# An antibody Fv against an Albugo ferredoxin

The target is a 2Fe-2S ferredoxin from Albugo: MWHRSVHINFKNPDDTIAQVKAHTGMSILEVAHQNEIELEGACESSMACSTCHVILEDDVYESLEPACEDEEDMLDMAFGLTDTSRLGCQVIVNKEMEGTTVSHLLSEILV

The starting Fv, numbered sequentially along each chain: VH: EVQLVESGGGLVQPDGSLRLSCAVSGYTSIKVLVMNWIRQAPGKGLEWVASVLPHNITYYNPSVKGRITISRDDSKNTFYLQMNSLRAEDTAVYYCARGVLVLGGLVFVVWGQGTLVTVSS VL: DIQLTQSPSSLSASVGDRVTITCRASQSISKKSPKNSNWYQQKPGKAPKLLIYAGDKLLSGVPSRFSGSGSGTDFTLTISSLQPEDFATYYCQQQYKKLLTFGQGTKVEIK

A model of the two together, with the target as the first chain:
Amino acid sequence: MWHRSVHINFKNPDDTIAQVKAHTGMSILEVAHQNEIELEGACESSMACSTCHVILEDDVYESLEPACEDEEDMLDMAFGLTDTSRLGCQVIVNKEMEGTTVSHLLSEILV
Amino acid sequence: EVQLVESGGGLVQPDGSLRLSCAVSGYTSIKVLVMNWIRQAPGKGLEWVASVLPHNITYYNPSVKGRITISRDDSKNTFYLQMNSLRAEDTAVYYCARGVLVLGGLVFVVWGQGTLVTVSS
Amino acid sequence: DIQLTQSPSSLSASVGDRVTITCRASQSISKKSPKNSNWYQQKPGKAPKLLIYAGDKLLSGVPSRFSGSGSGTDFTLTISSLQPEDFATYYCQQQYKKLLTFGQGTKVEIK
């Protein structure tokens, strides 16, 4: 069973919710971009910046492999860190994420 | 276009309390804003005090943590700074400022005019 | 913790002079030596205003005589030809993790 999708709720900075269909194996950043969610990703999943910072629910966060040292270092440059923060380019959709909410902050690189 | 107006400053005794307000105009929803308080003691430099972000995430300068609370009221387009147990070193002009998350961190792009808080016996 | 030290603390200069102000961070926020310093101008009795963000990016509406440079721990603000309206105090600022820090300021006065 390698071709599955789940529904993920993106919570925008204004607290509005956009439910999207996400294929397992995609990153949260890829899902956001495919569905026109305003999640920035200046480094295109290369883990060279913190612009794809997302906030996960406790149960999903605890179910993931812990962030590696490079991700932790990049998160340290993100303002708005929480105990369940990850880089969206590093979070891979799986079927246990059905119905989960992923929150994000608006990042503007072109100020 | 975007304007920030602080109010609520004044003279207060040590150990007293004061609530500052920052009224925001030029936006339809302040929920998306990163709002900040920065203070400046007379003749001194700038010091960051507190920030509130979307989803009500808050951060504080360790020097004021436990005595100061930042909050917002989205229905009034207003941000607040509640200051308790005030000390002489809290005497300063308090600015509210809109922050923007850029590559490399938070930067303060729009500032209010400031409101003076004086703590003296 | 990051401390920002500006040099000089004050200077006297004439209209037309080239002015250089430095900001030294006690450490870089990452070993990639990012361009993470912002610069503000403040005139007496007025709020600060942003001039330079992200090390070297000039805010729209700021005169081109202002420029920023540097990365990692050493940052510079340059005014190529000082004008009467440039006599003010200048601050550098950075964000790291949950902390925001300003330099102590550099006062630029008329000679």
């Amino acid at each position: 069973m390698w071709h599955r999708s789940v529904h993920i709720n993106f919570k925008n900075p204004d607290d509005t919710i956009a439910q999207v269909k996400a294929h397992t194996g995609m990153s949260i950043l890829e899902v956001a971009h495919q569905n026109e969610i305003e999640l920035e990703g200046a480094c295109e999943s290369s883990m060279a910046c913190s612009t794809c910072h997302v906030i996960l629910e406790d149960d999903v966060y605890e179910s993931l492999e812990p962030a590696c040292e490079d991700e932790e270092d990049m998160l340290d440059m993100a303002f708005g860190l929480t105990d369940t923060s990850r880089l969206g380019c590093q979070v891979i959709v799986n079927k246990e994420m059905e119905g989960t909410t992923v929150s994000h902050l608006l990042s503007e690189i072109l100020v | 276009e975007v304007q920030l107006v602080e109010s609520g400053g004044g003279l207060v005794q040590p150990d007293g309390s004061l609530r500052l307000s920052c009224a925001v105009s030029g936006y339809t929803s302040i929920k998306v804003l990163v709002m900040n308080w920065i203070r400046q003691a007379p003749g001194k430099g700038l010091e960051w005090v507190a920030s509130v972000l979307p989803h009500n995430i808050t951060y504080y300068n360790p020097s004021v943590k436990g005595r100061i609370t930042i909050s917002r009221d989205d229905s009034k387009n207003t941000f607040y700074l509640q200051m308790n147990s005030l000390r002489a070193e809290d005497t300063a002009v308090y600015y509210c400022a809109r922050g923007v998350l850029v590559l490399g961190g938070l930067v303060f792009v729009v500032w209010g005019q400031g409101t003076l808080v004086t703590v003296s016996s | 913790d990051i401390q920002l030290t500006q040099s000089p603390s004050s200077l006297s200069a004439s209209v037309g002079d080239r002015v250089t102000i430095t900001c030294r961070a006690s450490q870089s926020i990452s070993k990639k030596s990012p361009k993470n310093s912002n610069w503000y101008q403040q005139k007496p009795g007025k709020a600060p205003k942003l001039l330079i963000y992200a090390g070297d990016k000039l805010l729209s509406g700021v005169p081109s005589r202002f420029s920023g440079s540097g990365s990692g721990t050493d940052f510079t603000l340059t005014i190529s030809s000082l004008q009467p309206e440039d006599f003010a105090t200048y601050y550098c600022q950075q964000q790291y993790k949950k902390l925001l820090t300003f330099g102590q300021g550099t006062k630029v006065e008329i000679k």

However plausible they look, all structures and binding effects here are computed, not measured.

## The heavy-chain loops and VL framework

Round 1 makes the substitutions VH K31H/S51Y/L101H. VH Lys31 rests on target Asp14, while VH Ser51 and Leu101 touch target Phe79, with Leu101 also bonding backbone to backbone with target Glu108. Which is predicted to bind more tightly, this variant or the reference, our best design so far?

Result: The reference, by far. The variant has no reliable pose. Crowding around target Phe79 is possible, but no single substitution can be blamed.

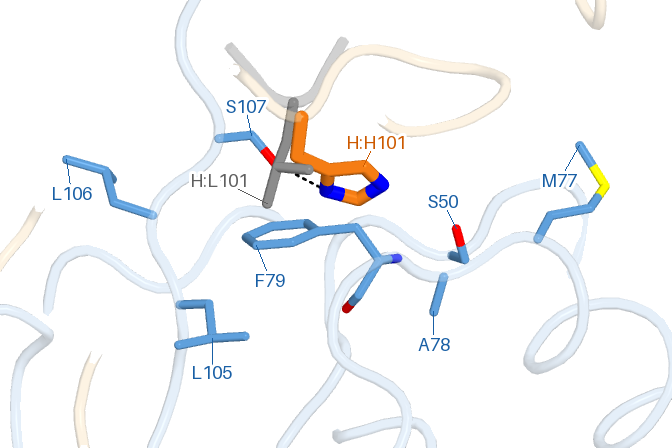
VH L101H, old side chain gray and new orange, with target residues including Phe79 and Leu105 in blue. In every panel, a dashed line is a polar contact in that particular model; only those that persist from model to model count as bonds in the text.

Round 2 combines VH H55Y/V100I with VL Y53D. VH His55 packs against target Lys11, Pro13 and Ser103 and hydrogen-bonds to Asp15 and the His104 backbone. VH Val100 grazes target Glu108, and VL Tyr53 holds target Val111 through packing and a backbone hydrogen bond. Is predicted binding tighter, looser or the same?

Result: Much looser, with no trustworthy pose. Disturbing two hydrogen-bonding residues at once may be too much.

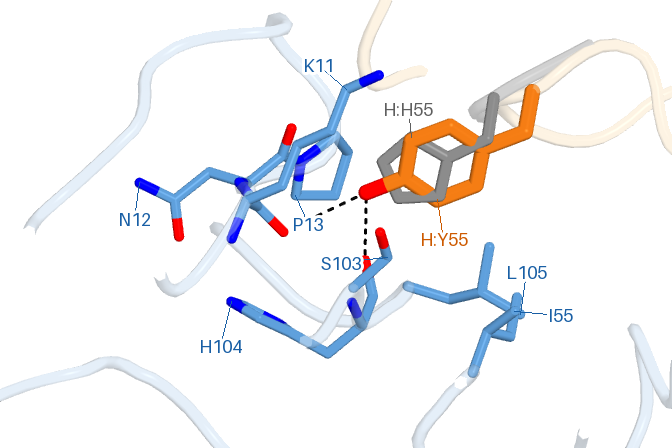
VH H55Y with target Lys11, Pro13, Ser103 and His104.

Round 3 tries VH L106I, where the leucine lies against target Phe79. Does it do anything to predicted binding?

Result: Not really, so the reference stays. Isoleucine keeps the contact, as suits a similarly sized hydrophobe. A salt bridge appears between VL Lys32 and target Asp70, without evident benefit.

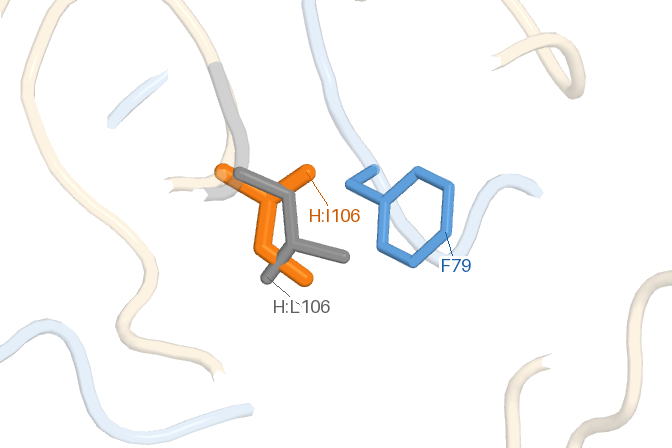
VH L106I beside target Phe79.

Round 4 pairs VH V100N with VL Y53W, replacing the valine near target Glu108 and the tyrosine on target Val111. Which should bind more tightly, variant or reference?

Result: They look equivalent, and the reference stays. VH Asn100 hydrogen-bonds to target Glu108 and touches Leu110, while VL Trp53 trades the Val111 contacts for packing on target Ile109 and Leu110. VL Lys31 also pairs with target Glu69. Gains and losses may cancel.

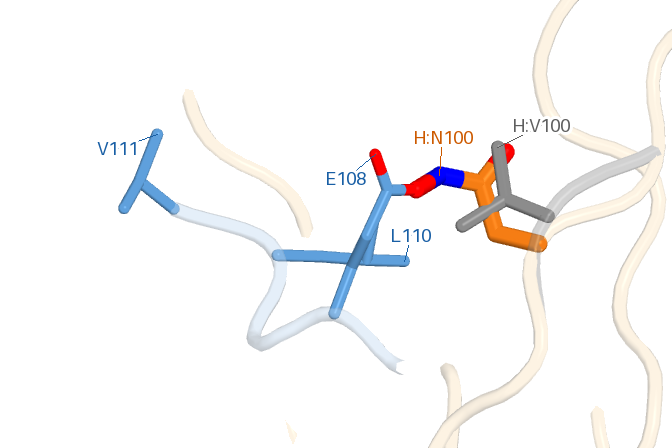
VH V100N with target Glu108, Leu110 and Val111.

Round 5 revisits those positions with VH P54D/V100L and VL Y53L. The additional residue, VH Pro54, sits against target Pro13 and Leu105. What is the verdict on predicted binding?

Result: Far looser, and no dependable pose emerges. A charge facing two nonpolar residues could be costly, though the other substitutions may contribute.

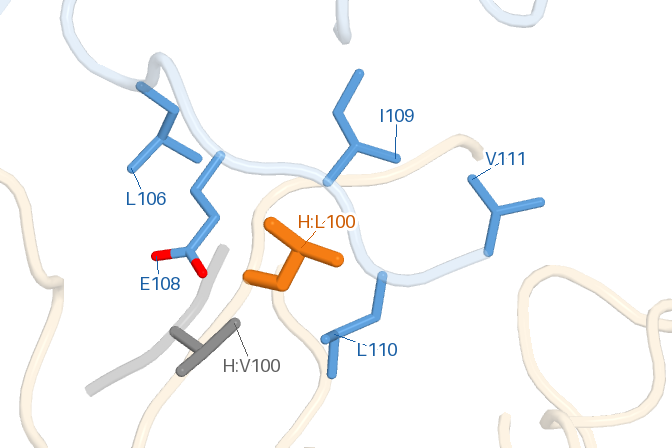
VH V100L near target Glu108, Ile109 and Leu110.

## CDR-L1 and CDR-H2

Round 6 tests VL S30Q, at a serine touching target Met77. Does predicted binding change?

Result: Hardly, and the serine stays. Glutamine makes no lasting target contact, which suggests the original one matters little.

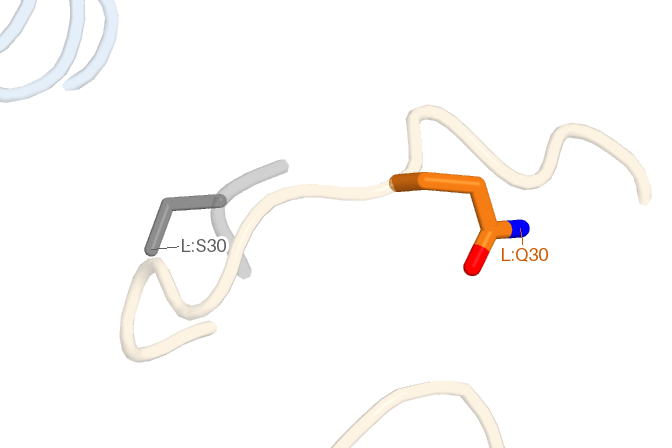
VL S30Q, with the old binder overlaid on the new pose and no target residue near enough to draw.

Round 7 makes VH S51K alone, at the small residue against target Phe79. Does the prediction favor variant or reference?

Result: The reference, decisively, as the variant finds no convincing pose. Together with the tyrosine in round 1, this suggests little room for a larger side chain.

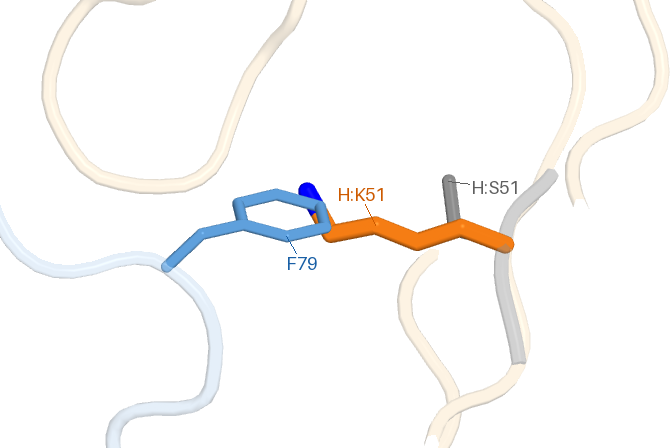
VH S51K beside target Phe79, with the variant overlaid on the reference pose.

Round 8 brings VL K32V, where lysine only brushes target Met47, Ala48 and Met74. Should we expect tighter, looser or unchanged binding?

Result: About the same, so lysine stays. Valine settles against target Met74, and VL Lys31 forms a salt bridge with target Glu69, but these apparently add little overall.

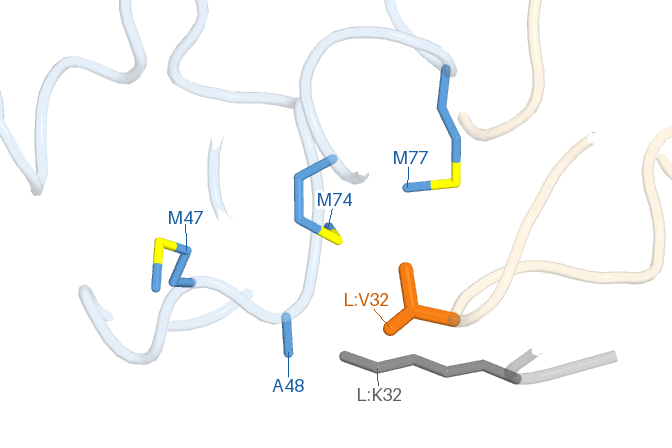
VL K32V with target Met47, Ala48, Met74 and Met77.

Round 9 joins VH I57S to VL S30D. The isoleucine skims target Ile55, Gly80 and Thr82, and the serine touches target Met77. Is there any effect on predicted binding?

Result: Yes, it weakens sharply, leaving no reliable pose. Such modest contacts do not explain this. Lost hydrophobic cover or added negative charge near an acidic target helix could be responsible.

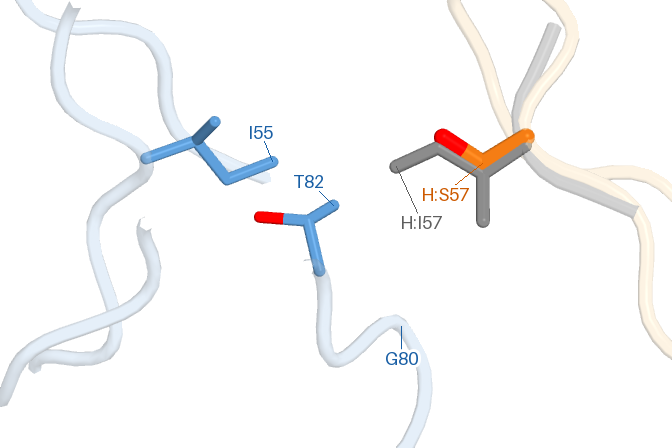
VH I57S near target Ile55, Gly80 and Thr82, with the variant overlaid on the reference pose.

Round 10 tries VH Y59H. The tyrosine packs against target Phe79 and Gly80 and hydrogen-bonds to the Gly80 and Leu81 backbone. Which is the tighter predicted binder?

Result: The variant, which becomes the reference. Histidine keeps the packing but loses both hydrogen bonds in this model, so the contacts do not explain the gain. Perhaps the smaller ring fits more comfortably.

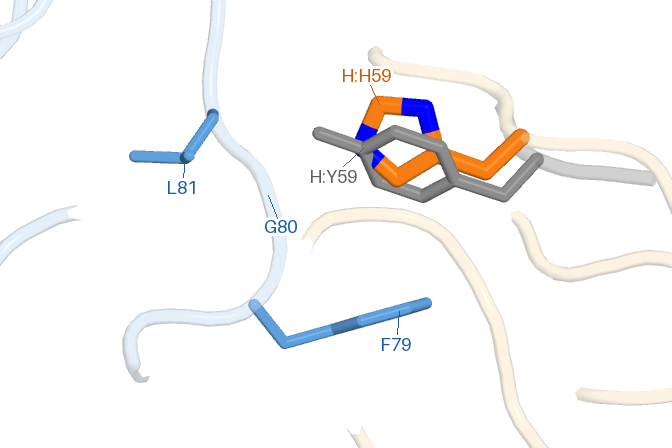
VH Y59H with target Phe79, Gly80 and Leu81.

## The CDR3 loops and their neighbors

Round 11 makes VH R98K, where arginine forms a salt bridge with target Glu108. Is modelled binding tighter, looser or the same?

Result: Essentially the same, so arginine stays. Lysine preserves the bridge, suggesting that either positive side chain serves.

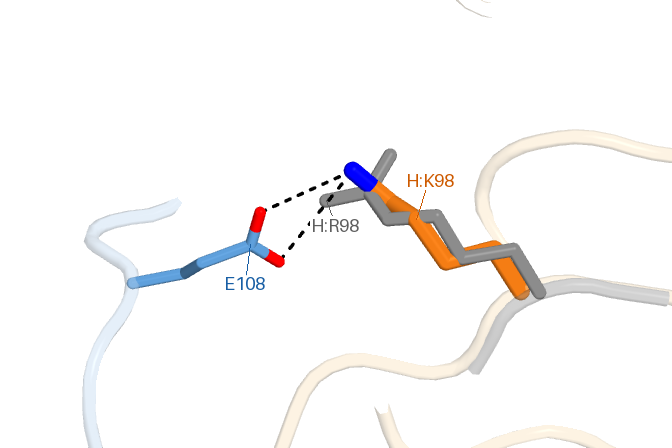
VH R98K beside target Glu108.

Round 12 introduces VL I29Y/Q95W/K97N. VL Ile29 grazes target Met77, VL Gln95 rests on target Phe79, and VL Lys97 meets target Asp76 through packing and a backbone-to-backbone hydrogen bond. Do these alter predicted binding?

Result: Yes, they weaken it. VL Tyr29 has no steady contact, and VL Asn97 keeps the Asp76 contacts without the positive charge. VL Trp95 spreads over target Met77, Ala78 and Phe79 and bonds to the Ala78 backbone, but VL Leu100 loses Phe79. Displacing that leucine or removing the charge may outweigh the additions.

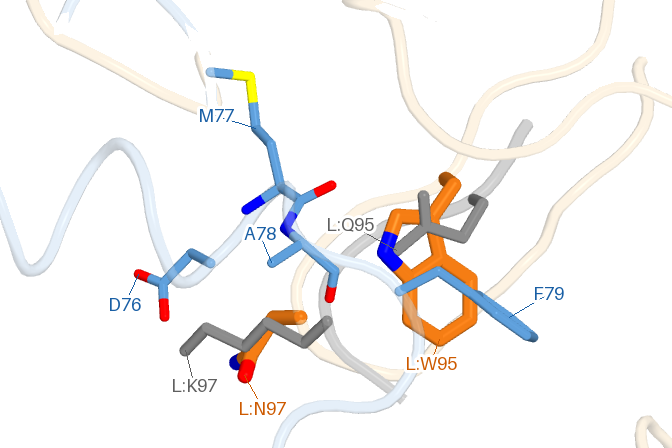
VL Q95W/K97N with target Asp76, Met77, Ala78 and Phe79.

Round 13 couples VH P54L with VL Q95R. The proline lies on target Pro13 and Leu105, the glutamine on target Phe79. Which should hold the target better, variant or reference?

Result: The reference, by a wide margin, and the variant's pose is uncertain. Both replacements of VH Pro54 accompany large losses, as might happen if proline shapes the loop, but neither is tested alone.

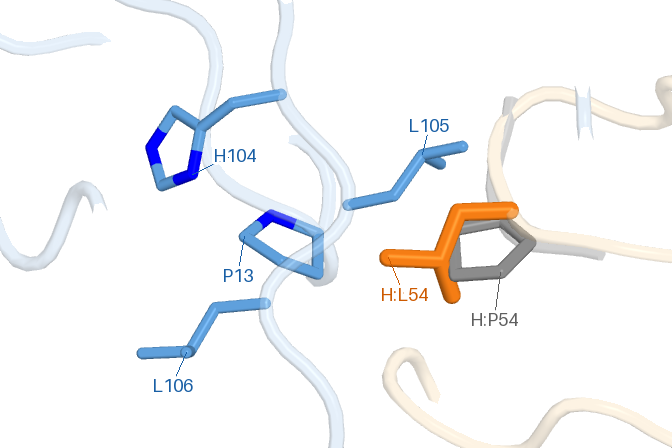
VH P54L near target Pro13 and Leu105, with the variant overlaid on the reference pose.

Round 14 combines VH S51F/L106A with VL L59V. Both VH residues touch target Phe79, and VL Leu59 touches target Leu110. What is the predicted verdict?

Result: Much looser. VH Phe51 reaches target Phe79 and Gly80, VH Ala106 still meets Phe79, and VH Val34 joins them. However, VH His59 shifts from Phe79 to target Leu81, VL Gln95 loses Phe79, and VL Val59 loses Leu110. Bulk at VH 51 again looks disruptive, although the two shortened side chains may share the cost.

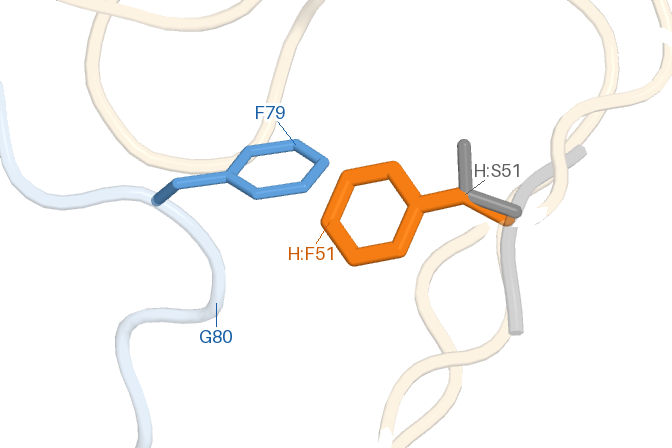
VH S51F against target Phe79 and Gly80.

Round 15 pairs VH V100A with VL K97R. The valine now packs against target Glu108 and Leu110, while the lysine still holds target Asp76. Does predicted binding respond?

Result: Yes, it strengthens, and both substitutions enter the reference. VL Arg97 adds a salt bridge to its Asp76 contacts, while VH Ala100 only brushes its partners. VH Leu103 gains a backbone hydrogen bond to target Ser50 and packing on Thr51, and VH Gly104 bonds to the target Phe79 backbone. The bridge, a resettled CDR-H3 or both may be responsible.

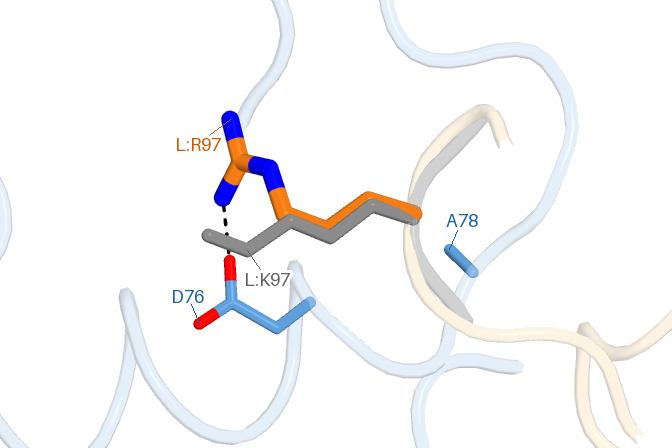
VL K97R with target Asp76 and Ala78.

## The CDR1 loops and nearby positions

Round 16 makes VH V32E/V107A. VH Val32 lies against target Pro13 and Asp14, whereas VH Val107 has no steady contact. Which is predicted to bind more tightly?

Result: Neither, so the reference stands. VH Glu32 touches target Pro13 and Leu106 but sits near the like-charged Asp14, and VH Ala107 makes no lasting contact. VH Leu101 regains its backbone bond with target Glu108, perhaps offsetting the repulsion.

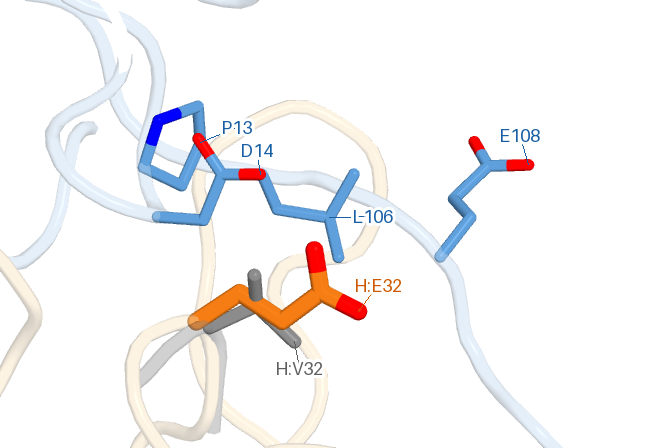
VH V32E with target Pro13, Asp14, Leu106 and Glu108.

Round 17 combines VH Y27L with VL S33F/K98N. VH Tyr27 hydrogen-bonds to target Glu108, VL Ser33 has no steady partner, and VL Lys98 skims target Phe79 and Leu81. Is predicted binding tighter, looser or the same?

Result: Tighter, and all three are kept. VL Phe33 covers target Met47, Ala48, Asp73 and Met74. VL Asn98 hydrogen-bonds to the target Gly80 and Leu81 backbone and packs against Leu81. VH Leu27 loses its target contact, while CDR-H3 trades target Ser107 and Thr51 for closer contact with Glu108. The VL additions are plausible contributors, though neither is isolated.

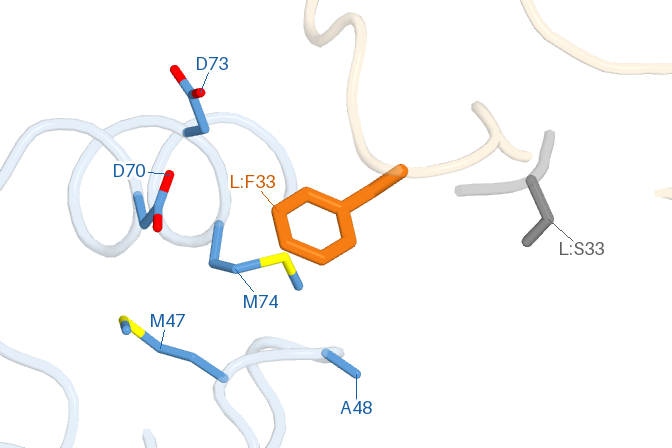
VL S33F with target Met47, Ala48, Asp73 and Met74, the old binder overlaid on the new pose.

## The whole interface

The best design carries VH Y27L/Y59H/V100A and VL S33F/K97R/K98N. It has a confidently modelled interface and far better predicted binding than the start.

Its sequence is: VH: EVQLVESGGGLVQPDGSLRLSCAVSGLTSIKVLVMNWIRQAPGKGLEWVASVLPHNITHYNPSVKGRITISRDDSKNTFYLQMNSLRAEDTAVYYCARGALVLGGLVFVVWGQGTLVTVSS VL: DIQLTQSPSSLSASVGDRVTITCRASQSISKKFPKNSNWYQQKPGKAPKLLIYAGDKLLSGVPSRFSGSGSGTDFTLTISSLQPEDFATYYCQQQYRNLLTFGQGTKVEIK

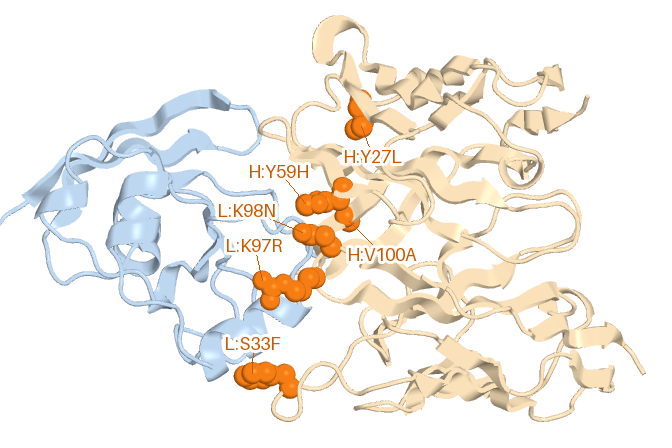
The final complex, target pale blue and binder pale orange, with side chains that differ from the start as orange spheres.

The predictions favor a close fit around target Phe79, supplied by VH Trp48, Leu53, His59, Leu101 and Leu106 and VL Gln95 and Leu100, with a small serine at VH 51. Histidine over tyrosine at VH 59 is the only gain traced to one substitution.

Around that center, the favored design offers positive side chains to target acids: VL Arg97 to Glu72 and Asp76, VL Lys32 to Asp70, and arginine or lysine at VH 98 to Glu108. It places an aromatic ring at VL 33 over the target methionines and asparagine at VL 98 against exposed target backbone. It retains VH Pro54 and His55 at the target Pro13 patch, and VL Tyr53 and Leu59 on target Leu110.

Above all, the predictions argue against enlarging VH 51. Less certainly, since these substitutions come in combinations, they discourage replacing VH Pro54, His55 or Ile57, or putting a bulkier residue at VL 95.